Designing a minibinder against a thioredoxin-like protein

The target is a bacterial thioredoxin-like fold domain-containing protein.

Target sequence: MKIELFYSPGCAKCVAATAALKAAALAAVSGVEWQEVNVLDSLDRAVELGVLTLPALAVDGELVFTALPSPTQLAVALRRRHAERGHGT

Starting binder sequence: SPEEKWRRAKREFRELQEEFEKLMRELEAAKTKREIKMVAKGLARVNFELLALIDENQEQPKEFLNDMSALVEEVKREMIELTRRLKA

The predicted pose of the binder on its target:
């Protein structure tokens, strides 16, 4: 499971919540790859995923949050997605 | 200083307005998916630089913040349309 947090250097909202969200993601699902993506350095990726607002969070190449969730909301969302992928039903 | 920050913010906003206008002219001339994609990348850069400029300059006059926000809305509308065209 790969998580991309999209930010820019001038985005104060992006900075304030990053550590708690990263900790929640790493705790929620084992083997999570966490990346922080500066949109100004990765414009192709931002266009590809349709990122319009910051901060934004993508999971496995899908834009999931266009407004920051709480750490608890993130953990629930990741566990649900992980269970859905792992079920195979 | 506050005055230097204000002059810089006004200059950066003007430059972003000019870049948006240039991108819209490029879009009018664009004929291939590659050219449309290049415009979309340019619009994305303008969008994110405007958002950063707004975030960094919350202390500036409300009229200036409103002008920047209005441009963000224009840029977003164009990005949404181009993303739709690129998927078609």
């Amino acid at each position: 499971m790969k998580i991309e947090l999209f930010y820019s250097p001038g985005c104060a909202k992006c900075v304030a919540a990053t550590a708690a969200l990263k900790a929640a993601a790493l705790a929620a699902v084992s083997g999570v790859e966490w990346q922080e993506v500066n949109v100004l350095d990765s414009l192709d990726r931002a266009v590809e995923l349709g990122v319009l607002t910051l901060p934004a969070l993508a999971v496995d190449g899908e834009l999931v949050f266009t407004a920051l969730p709480s750490p608890t909301q993130l953990a629930v969302a990741l566990r649900r997605r992980h269970a859905e992928r792992g079920h195979g039903t | 200083s506050p005055e230097e920050k204000w002059r810089r913010a006004k200059r950066e906003f003007r430059e972003l307005q000019e870049e948006f206008e240039k991108l819209m002219r490029e879009l009018e001339a664009a004929k291939t998916k590659r050219e449309i994609k290049m415009v979309a990348k340019g619009l994305a850069r303008v969008n994110f630089e405007l958002l950063a400029l707004i975030d960094e300059n919350q202390e500036q006059p409300k009229e200036f913040l409103n002008d920047m926000s209005a441009l963000v809305e224009e840029v977003k509308r164009e990005m949404i349309e181009l993303t739709r065209r690129l998927k078609a």

All structures and binding effects described here are computed predictions, not measurements.

The first candidate carries E56Q, and its predicted binding is stronger than that of the starting design. Position 56, on the binder's second helix, only grazes the target's loop residue Gly10, whether it holds glutamate or glutamine. The contacts do not explain the gain, though removing a negative charge beside this loop may help. This candidate becomes the incumbent, the best design so far and the base for further mutations.

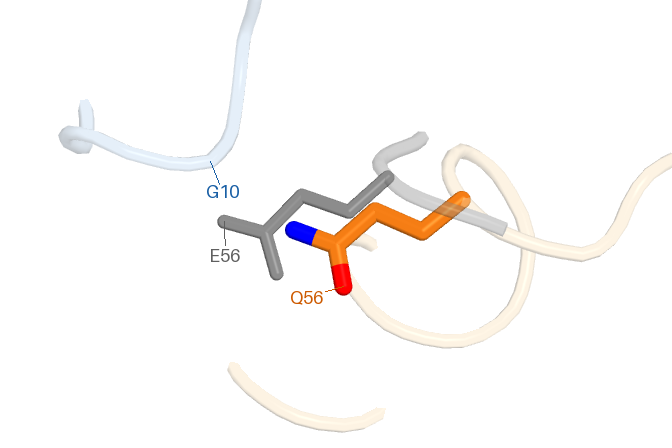
E56Q near target Gly10, with the old side chain in gray, the new one in orange and the target in blue. Dashes in these pictures mark polar contacts in a single prediction; some don't hold up in repeat predictions, and the text doesn't count them.

R45M, also on the second helix, is predicted to be harmful. The binder's Arg45 rests against target Leu43, and methionine keeps that contact while also reaching target Leu40. The added nonpolar contact does not pay off, which suggests that arginine's charged, hydrogen-bonding tip contributes something. Arg45 stays.

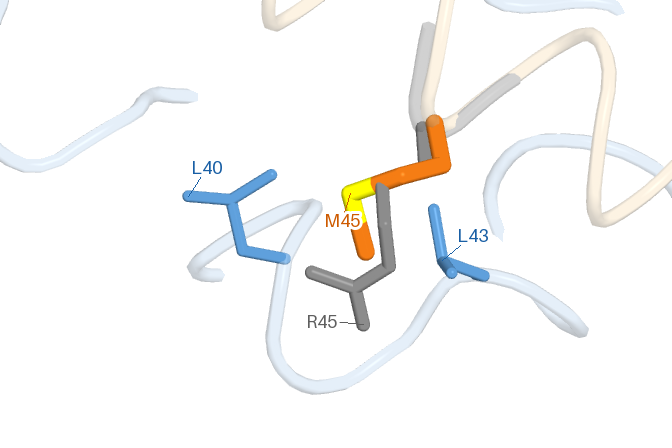
R45M with target Leu40 and Leu43.

On the third helix, K76L lowers predicted affinity and is dropped. Lysine and leucine both lie against the target's loop residue Leu52, so the contacts offer no clear cause. Lysine's long carbon chain may already supply the nonpolar surface needed, while its amino group can remain in water.

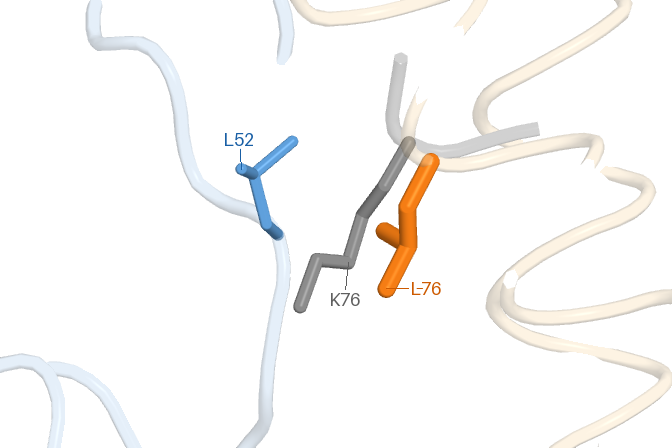
K76L beside target Leu52.

With A44Q, predicted binding is far weaker. The binder's Ala44, on the second helix, lightly touches Leu43 and Val47 on a target helix. With glutamine there, the complex can no longer be modelled with confidence, so there are no new contacts to interpret. A long polar side chain plausibly fits poorly in this close, nonpolar space, and alanine is retained.

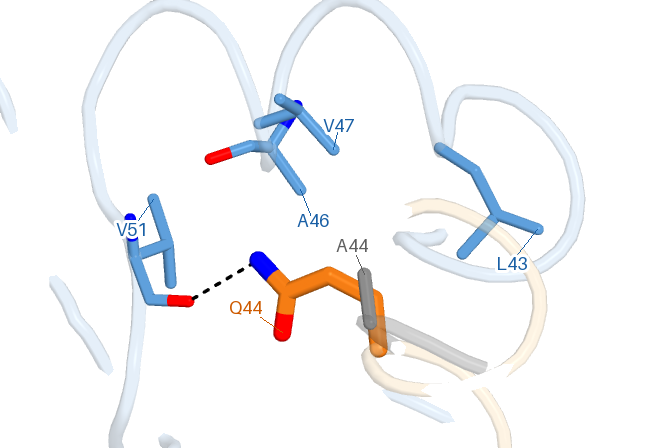
A44Q among target Leu43, Ala46, Val47 and Val51.

The next candidate pairs D55F with T83D, and its predicted affinity is lower. On the second helix, Asp55 skims target Gly10 and Ala12, whereas phenylalanine presses against Gly10 and Cys11. Position 83, on the third helix, makes no lasting target contact in either form. Elsewhere, binder Leu51 gains contact with target Leu54, while binder Lys41 loses its packing against target Asp44. Neither mutation can be blamed alone, and neither is kept.

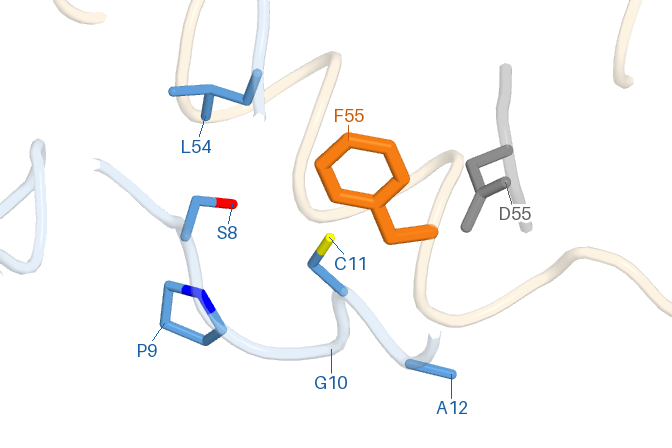
D55F with nearby target residues, including Gly10, Cys11 and Ala12.

N47T weakens predicted binding. From the second helix, Asn47 forms a hydrogen bond to the backbone of target Leu52, a residue that threonine merely brushes. Loops often leave backbone groups free for a partner, and the shorter threonine probably cannot reach this one as asparagine does. The incumbent keeps Asn47.

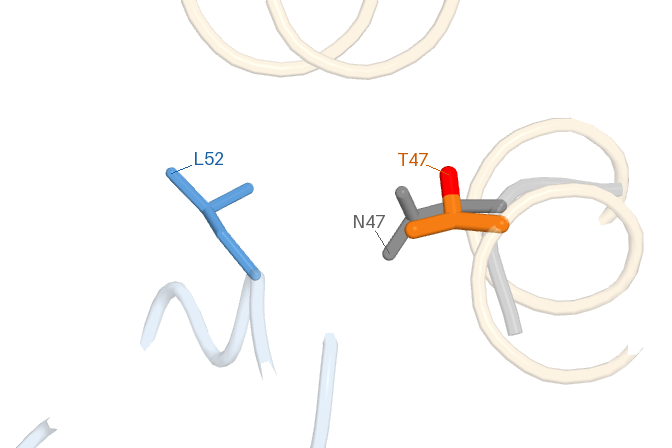
N47T next to target Leu52.

A44M is predicted to be harmful and is set aside. Methionine turns alanine's light touch into packing against target Leu43, Ala46 and Val47. Meanwhile, binder Phe48 loses target Ala46 and picks up Thr53, suggesting that methionine crowds the ring out of place. Taken with the larger penalty for glutamine, this implies that bulk is unwelcome at position 44, and polar bulk especially so.

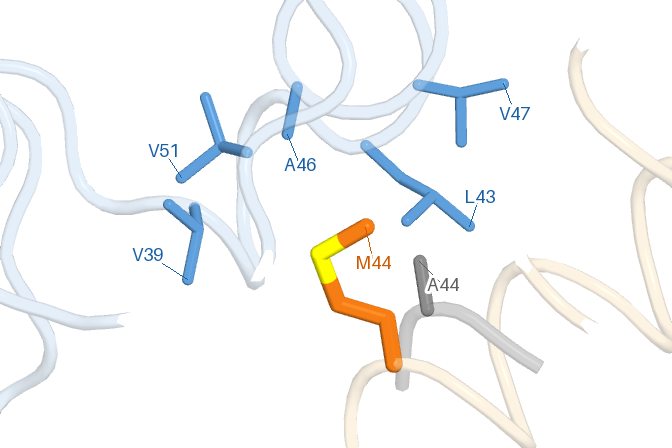
A44M with target Val39, Leu43, Ala46, Val47 and Val51.

K37Y and A40L, made together on the second helix, raise predicted affinity. Before, binder Lys37 only just reaches target Asp44, and binder Ala40 only just reaches target Val47. Now Tyr37 donates a hydrogen bond to Asp44, and both new side chains lie against Val47. Covering this nonpolar residue while adding a polar bond is a likely benefit, although the two contributions cannot be separated. Both mutations pass into the new incumbent.

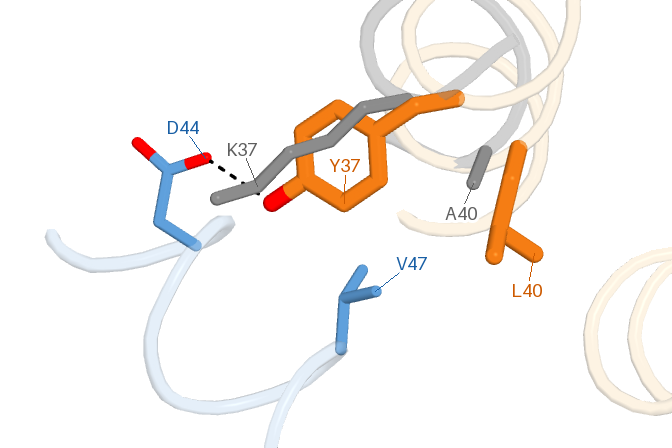
K37Y and A40L with target Asp44 and Val47.

E49K is predicted to be harmless, with binding about level with the incumbent's. Glutamate and lysine at this second-helix position each make only glancing contact with target Leu40. Since reversing the charge matters so little, the position probably has no important electrostatic partner. With nothing gained, Glu49 remains.

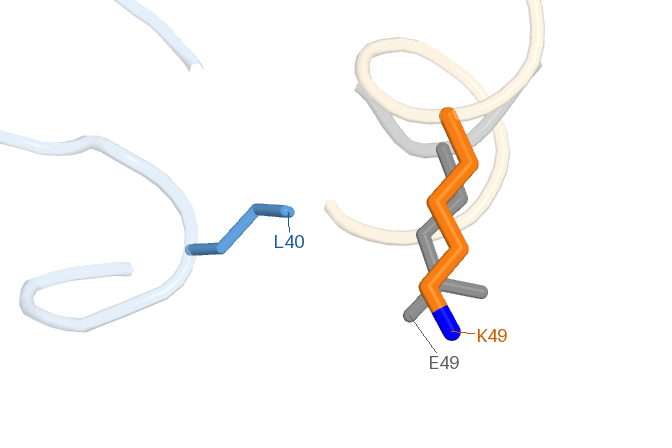
E49K near target Leu40.

A52I is predicted to be helpful. In the incumbent, Ala52 on the second helix scarcely reaches target Ser8. Isoleucine settles against both Ser8 and Gly10, and binder Glu49 now leans on target Leu40. The larger nonpolar side chain appears to fill spare room beside the target loop, room that position 44 seems to lack. This candidate becomes the incumbent.

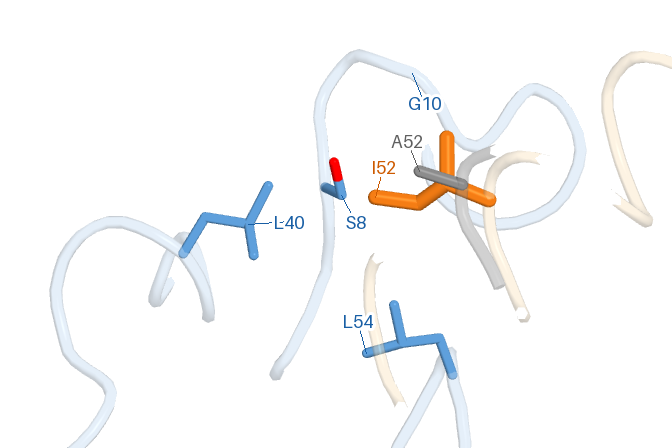
A52I with target Ser8, Gly10, Leu40 and Leu54.

K41R leaves predicted affinity essentially unchanged. Lys41, on the second helix, lies against target Asp44 and forms a salt bridge with it. Arginine preserves both interactions and adds contact with target Leu43, while binder Ile52 also reaches target Leu40. The shared charge pairing seems to count for more than these additions, and the incumbent retains lysine.

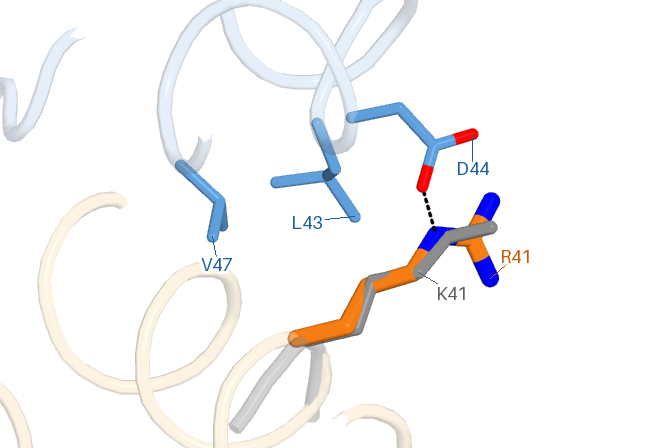
K41R with target Leu43, Asp44 and Val47.

For L51N, predicted affinity is far lower. Leu51, on the second helix, sits against the target's loop residue Thr53, whereas asparagine finds no stable contact. The losses spread: binder Glu49 leaves target Leu40, and the incumbent's hydrogen bonds from Asp55 and Gln56 to the backbones of target Ala12 and Gly10, respectively, disappear. Leucine may therefore seat this whole stretch of helix, and it stays.

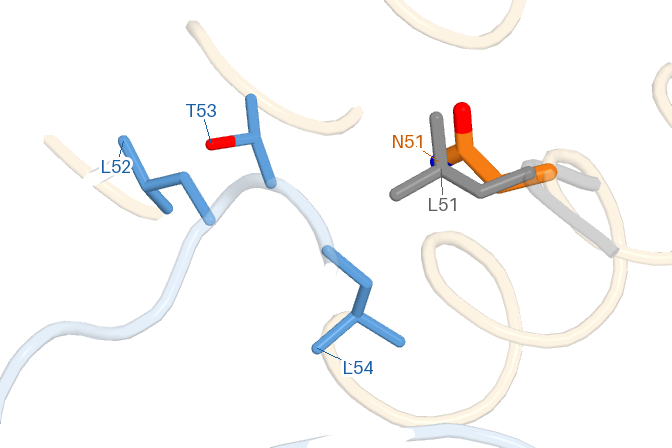
L51N beside target Leu52, Thr53 and Leu54.

Combining Q56E with K62P gives weaker predicted binding. Glutamate trades the hydrogen bond between binder Gln56 and the target's Gly10 backbone for a faint touch. Binder Glu49 also loses target Leu40, and binder Ile52 loses Gly10. Position 62 has no persistent target contact before or after, but proline could disturb the third helix. The result agrees with the earlier preference for glutamine without isolating it, and both mutations are discarded.

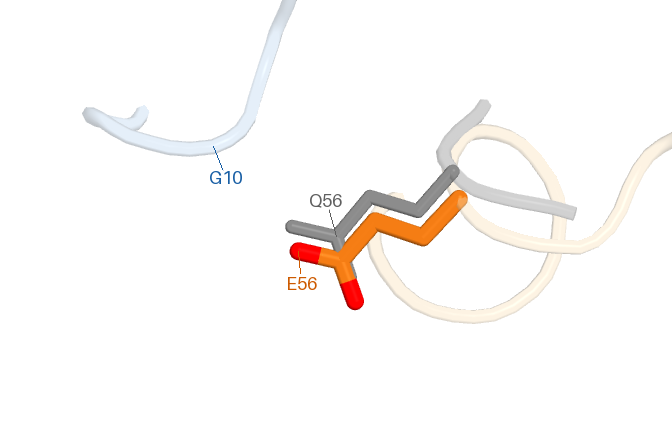
Q56E near target Gly10.

When A44E and F48M are made together, predicted binding is much weaker. In the incumbent's second helix, Ala44 grazes target Leu43 and Val47, while Phe48 nestles among target Val39, Leu43, Ala46, Val51 and Leu54. The double mutant yields no reliable model of the complex. A charged side chain probably suits this nonpolar patch badly, and methionine may fill it less well than a broad ring. Since glutamine at position 44 causes a similar collapse by itself, the cost of losing phenylalanine remains unknown. Neither mutation goes forward.

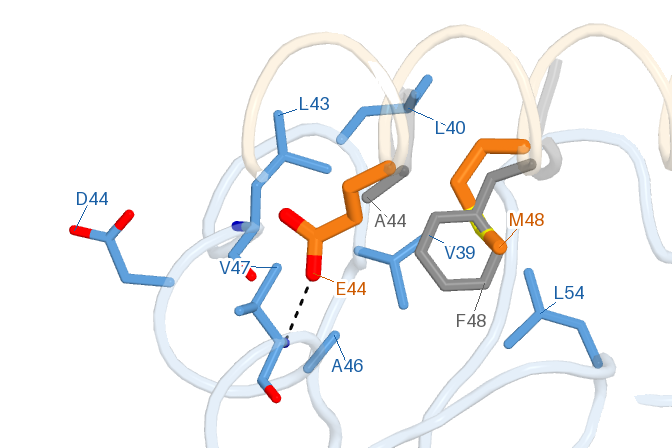
F48M and A44E with nearby target residues, including Val39, Leu43, Ala46, Val47 and Leu54.

Q56H on its own is predicted to be harmful. Histidine keeps the hydrogen bond to the backbone of target Gly10 and adds packing against that residue, so the contacts do not account for the decline. Perhaps a flexible amide suits the geometry better than a rigid ring does. Gln56 is retained.

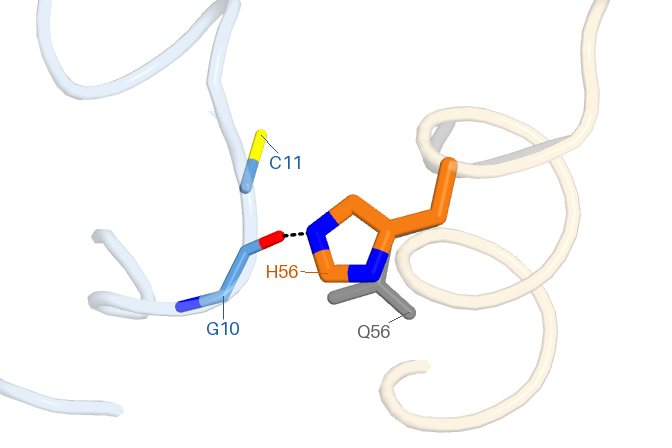
Q56H with target Gly10 and Cys11.

A candidate with R45K and Q56D has lower predicted affinity and is not adopted. In the incumbent, Arg45 both rests on target Leu43 and hydrogen-bonds to the backbone of target Leu40, while lysine keeps only the Leu43 contact. Binder Asp56 loses hold of target Gly10, and binder Glu49 comes away from target Leu40. Both replacements are shorter and may fail to reach their backbone partners, but their separate costs are unknown.

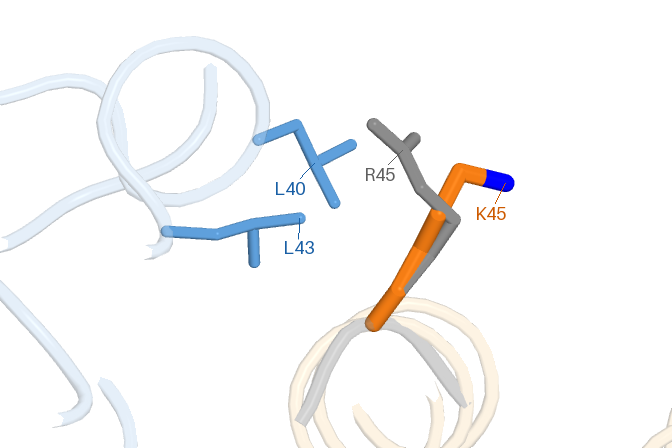
R45K with target Leu40 and Leu43.

L51F makes predicted binding weaker. Phenylalanine preserves leucine's contact with target Thr53 and extends to target Leu54, but binder Glu49 parts from target Leu40. The larger ring may nudge the helix out of its preferred position. The penalty is smaller than that for asparagine, which suggests that nonpolar character matters most here, with size and shape also playing a part. Leu51 remains.

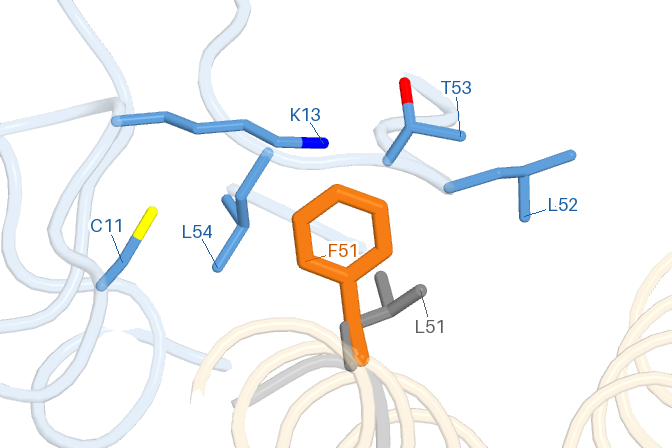
L51F with target Cys11, Lys13, Leu52, Thr53 and Leu54.

The pairing of Q56W with K76M is predicted to be harmful. Tryptophan lies against target Gly10 but gives up glutamine's hydrogen bond to its backbone. On the third helix, methionine rests on target Leu52 just as lysine does. Binder Phe48 gains contact with that same leucine, while binder Glu49 loses target Leu40. Either mutation could be responsible, since a ring at position 56 and a nonpolar residue at position 76 each lower predicted affinity in earlier candidates. The incumbent is unchanged.

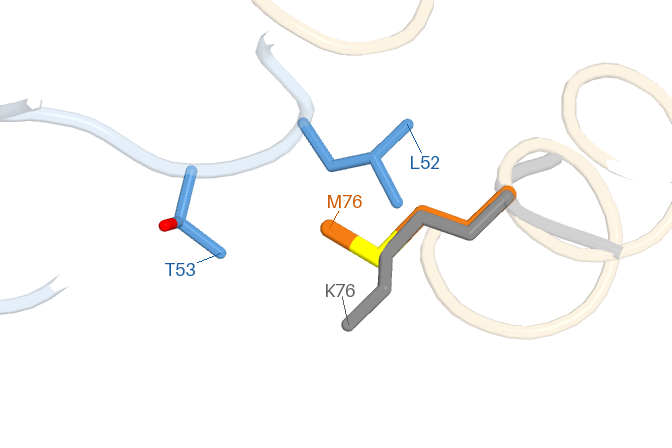
K76M beside target Leu52 and Thr53.

The best design overall is the incumbent carrying K37Y, A40L, A52I and E56Q. Its predicted binding is far stronger than that of the starting design, and its interface is modelled with confidence.

Final binder sequence: SPEEKWRRAKREFRELQEEFEKLMRELEAAKTKREIYMVLKGLARVNFELLILIDQNQEQPKEFLNDMSALVEEVKREMIELTRRLKA

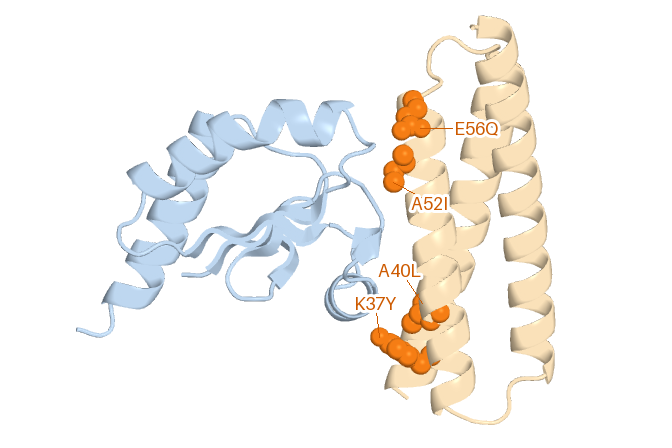
The whole final complex, with the target in pale blue, the binder in pale orange and the side chains that differ from the start as orange spheres.

Against this target, the predictions favor a binder whose second helix carries most of the interface and presents nonpolar side chains sized to the available space. At the center, binder Phe48 covers the patch formed by target Val39, Leu43, Ala46, Val51 and Leu54, with a small alanine nearby at binder position 44. Medium-sized aliphatic residues are preferred further along, with binder Leu51 against target Thr53 and binder Ile52 against target Ser8 and Gly10. Toward the other end, binder Tyr37 and Leu40 are favored as a pair over target Val47. From the third helix, Lys76, Met79 and Ile80 gather around target Leu52.

Around this core, the predictions favor polar side chains that reach specific partners. Target Asp44 takes a hydrogen bond from binder Tyr37 and a salt bridge from either lysine or arginine at position 41. Binder Arg45, Asn47, Asp55 and Gln56 bond to the target backbone at Leu40, Leu52, Ala12 and Gly10, respectively, while position 49 appears to tolerate either charge.

The changes most strongly disfavored are a long polar side chain at binder position 44 and a polar replacement for Leu51. The predictions also argue against extra nonpolar bulk at those two sites, rings or acids at position 56, nonpolar replacements for Arg45 or Lys76, and shorter residues that give up backbone hydrogen bonds. Added contact alone is a poor guide to predicted affinity, so a larger side chain is best judged together with what happens to its neighbors.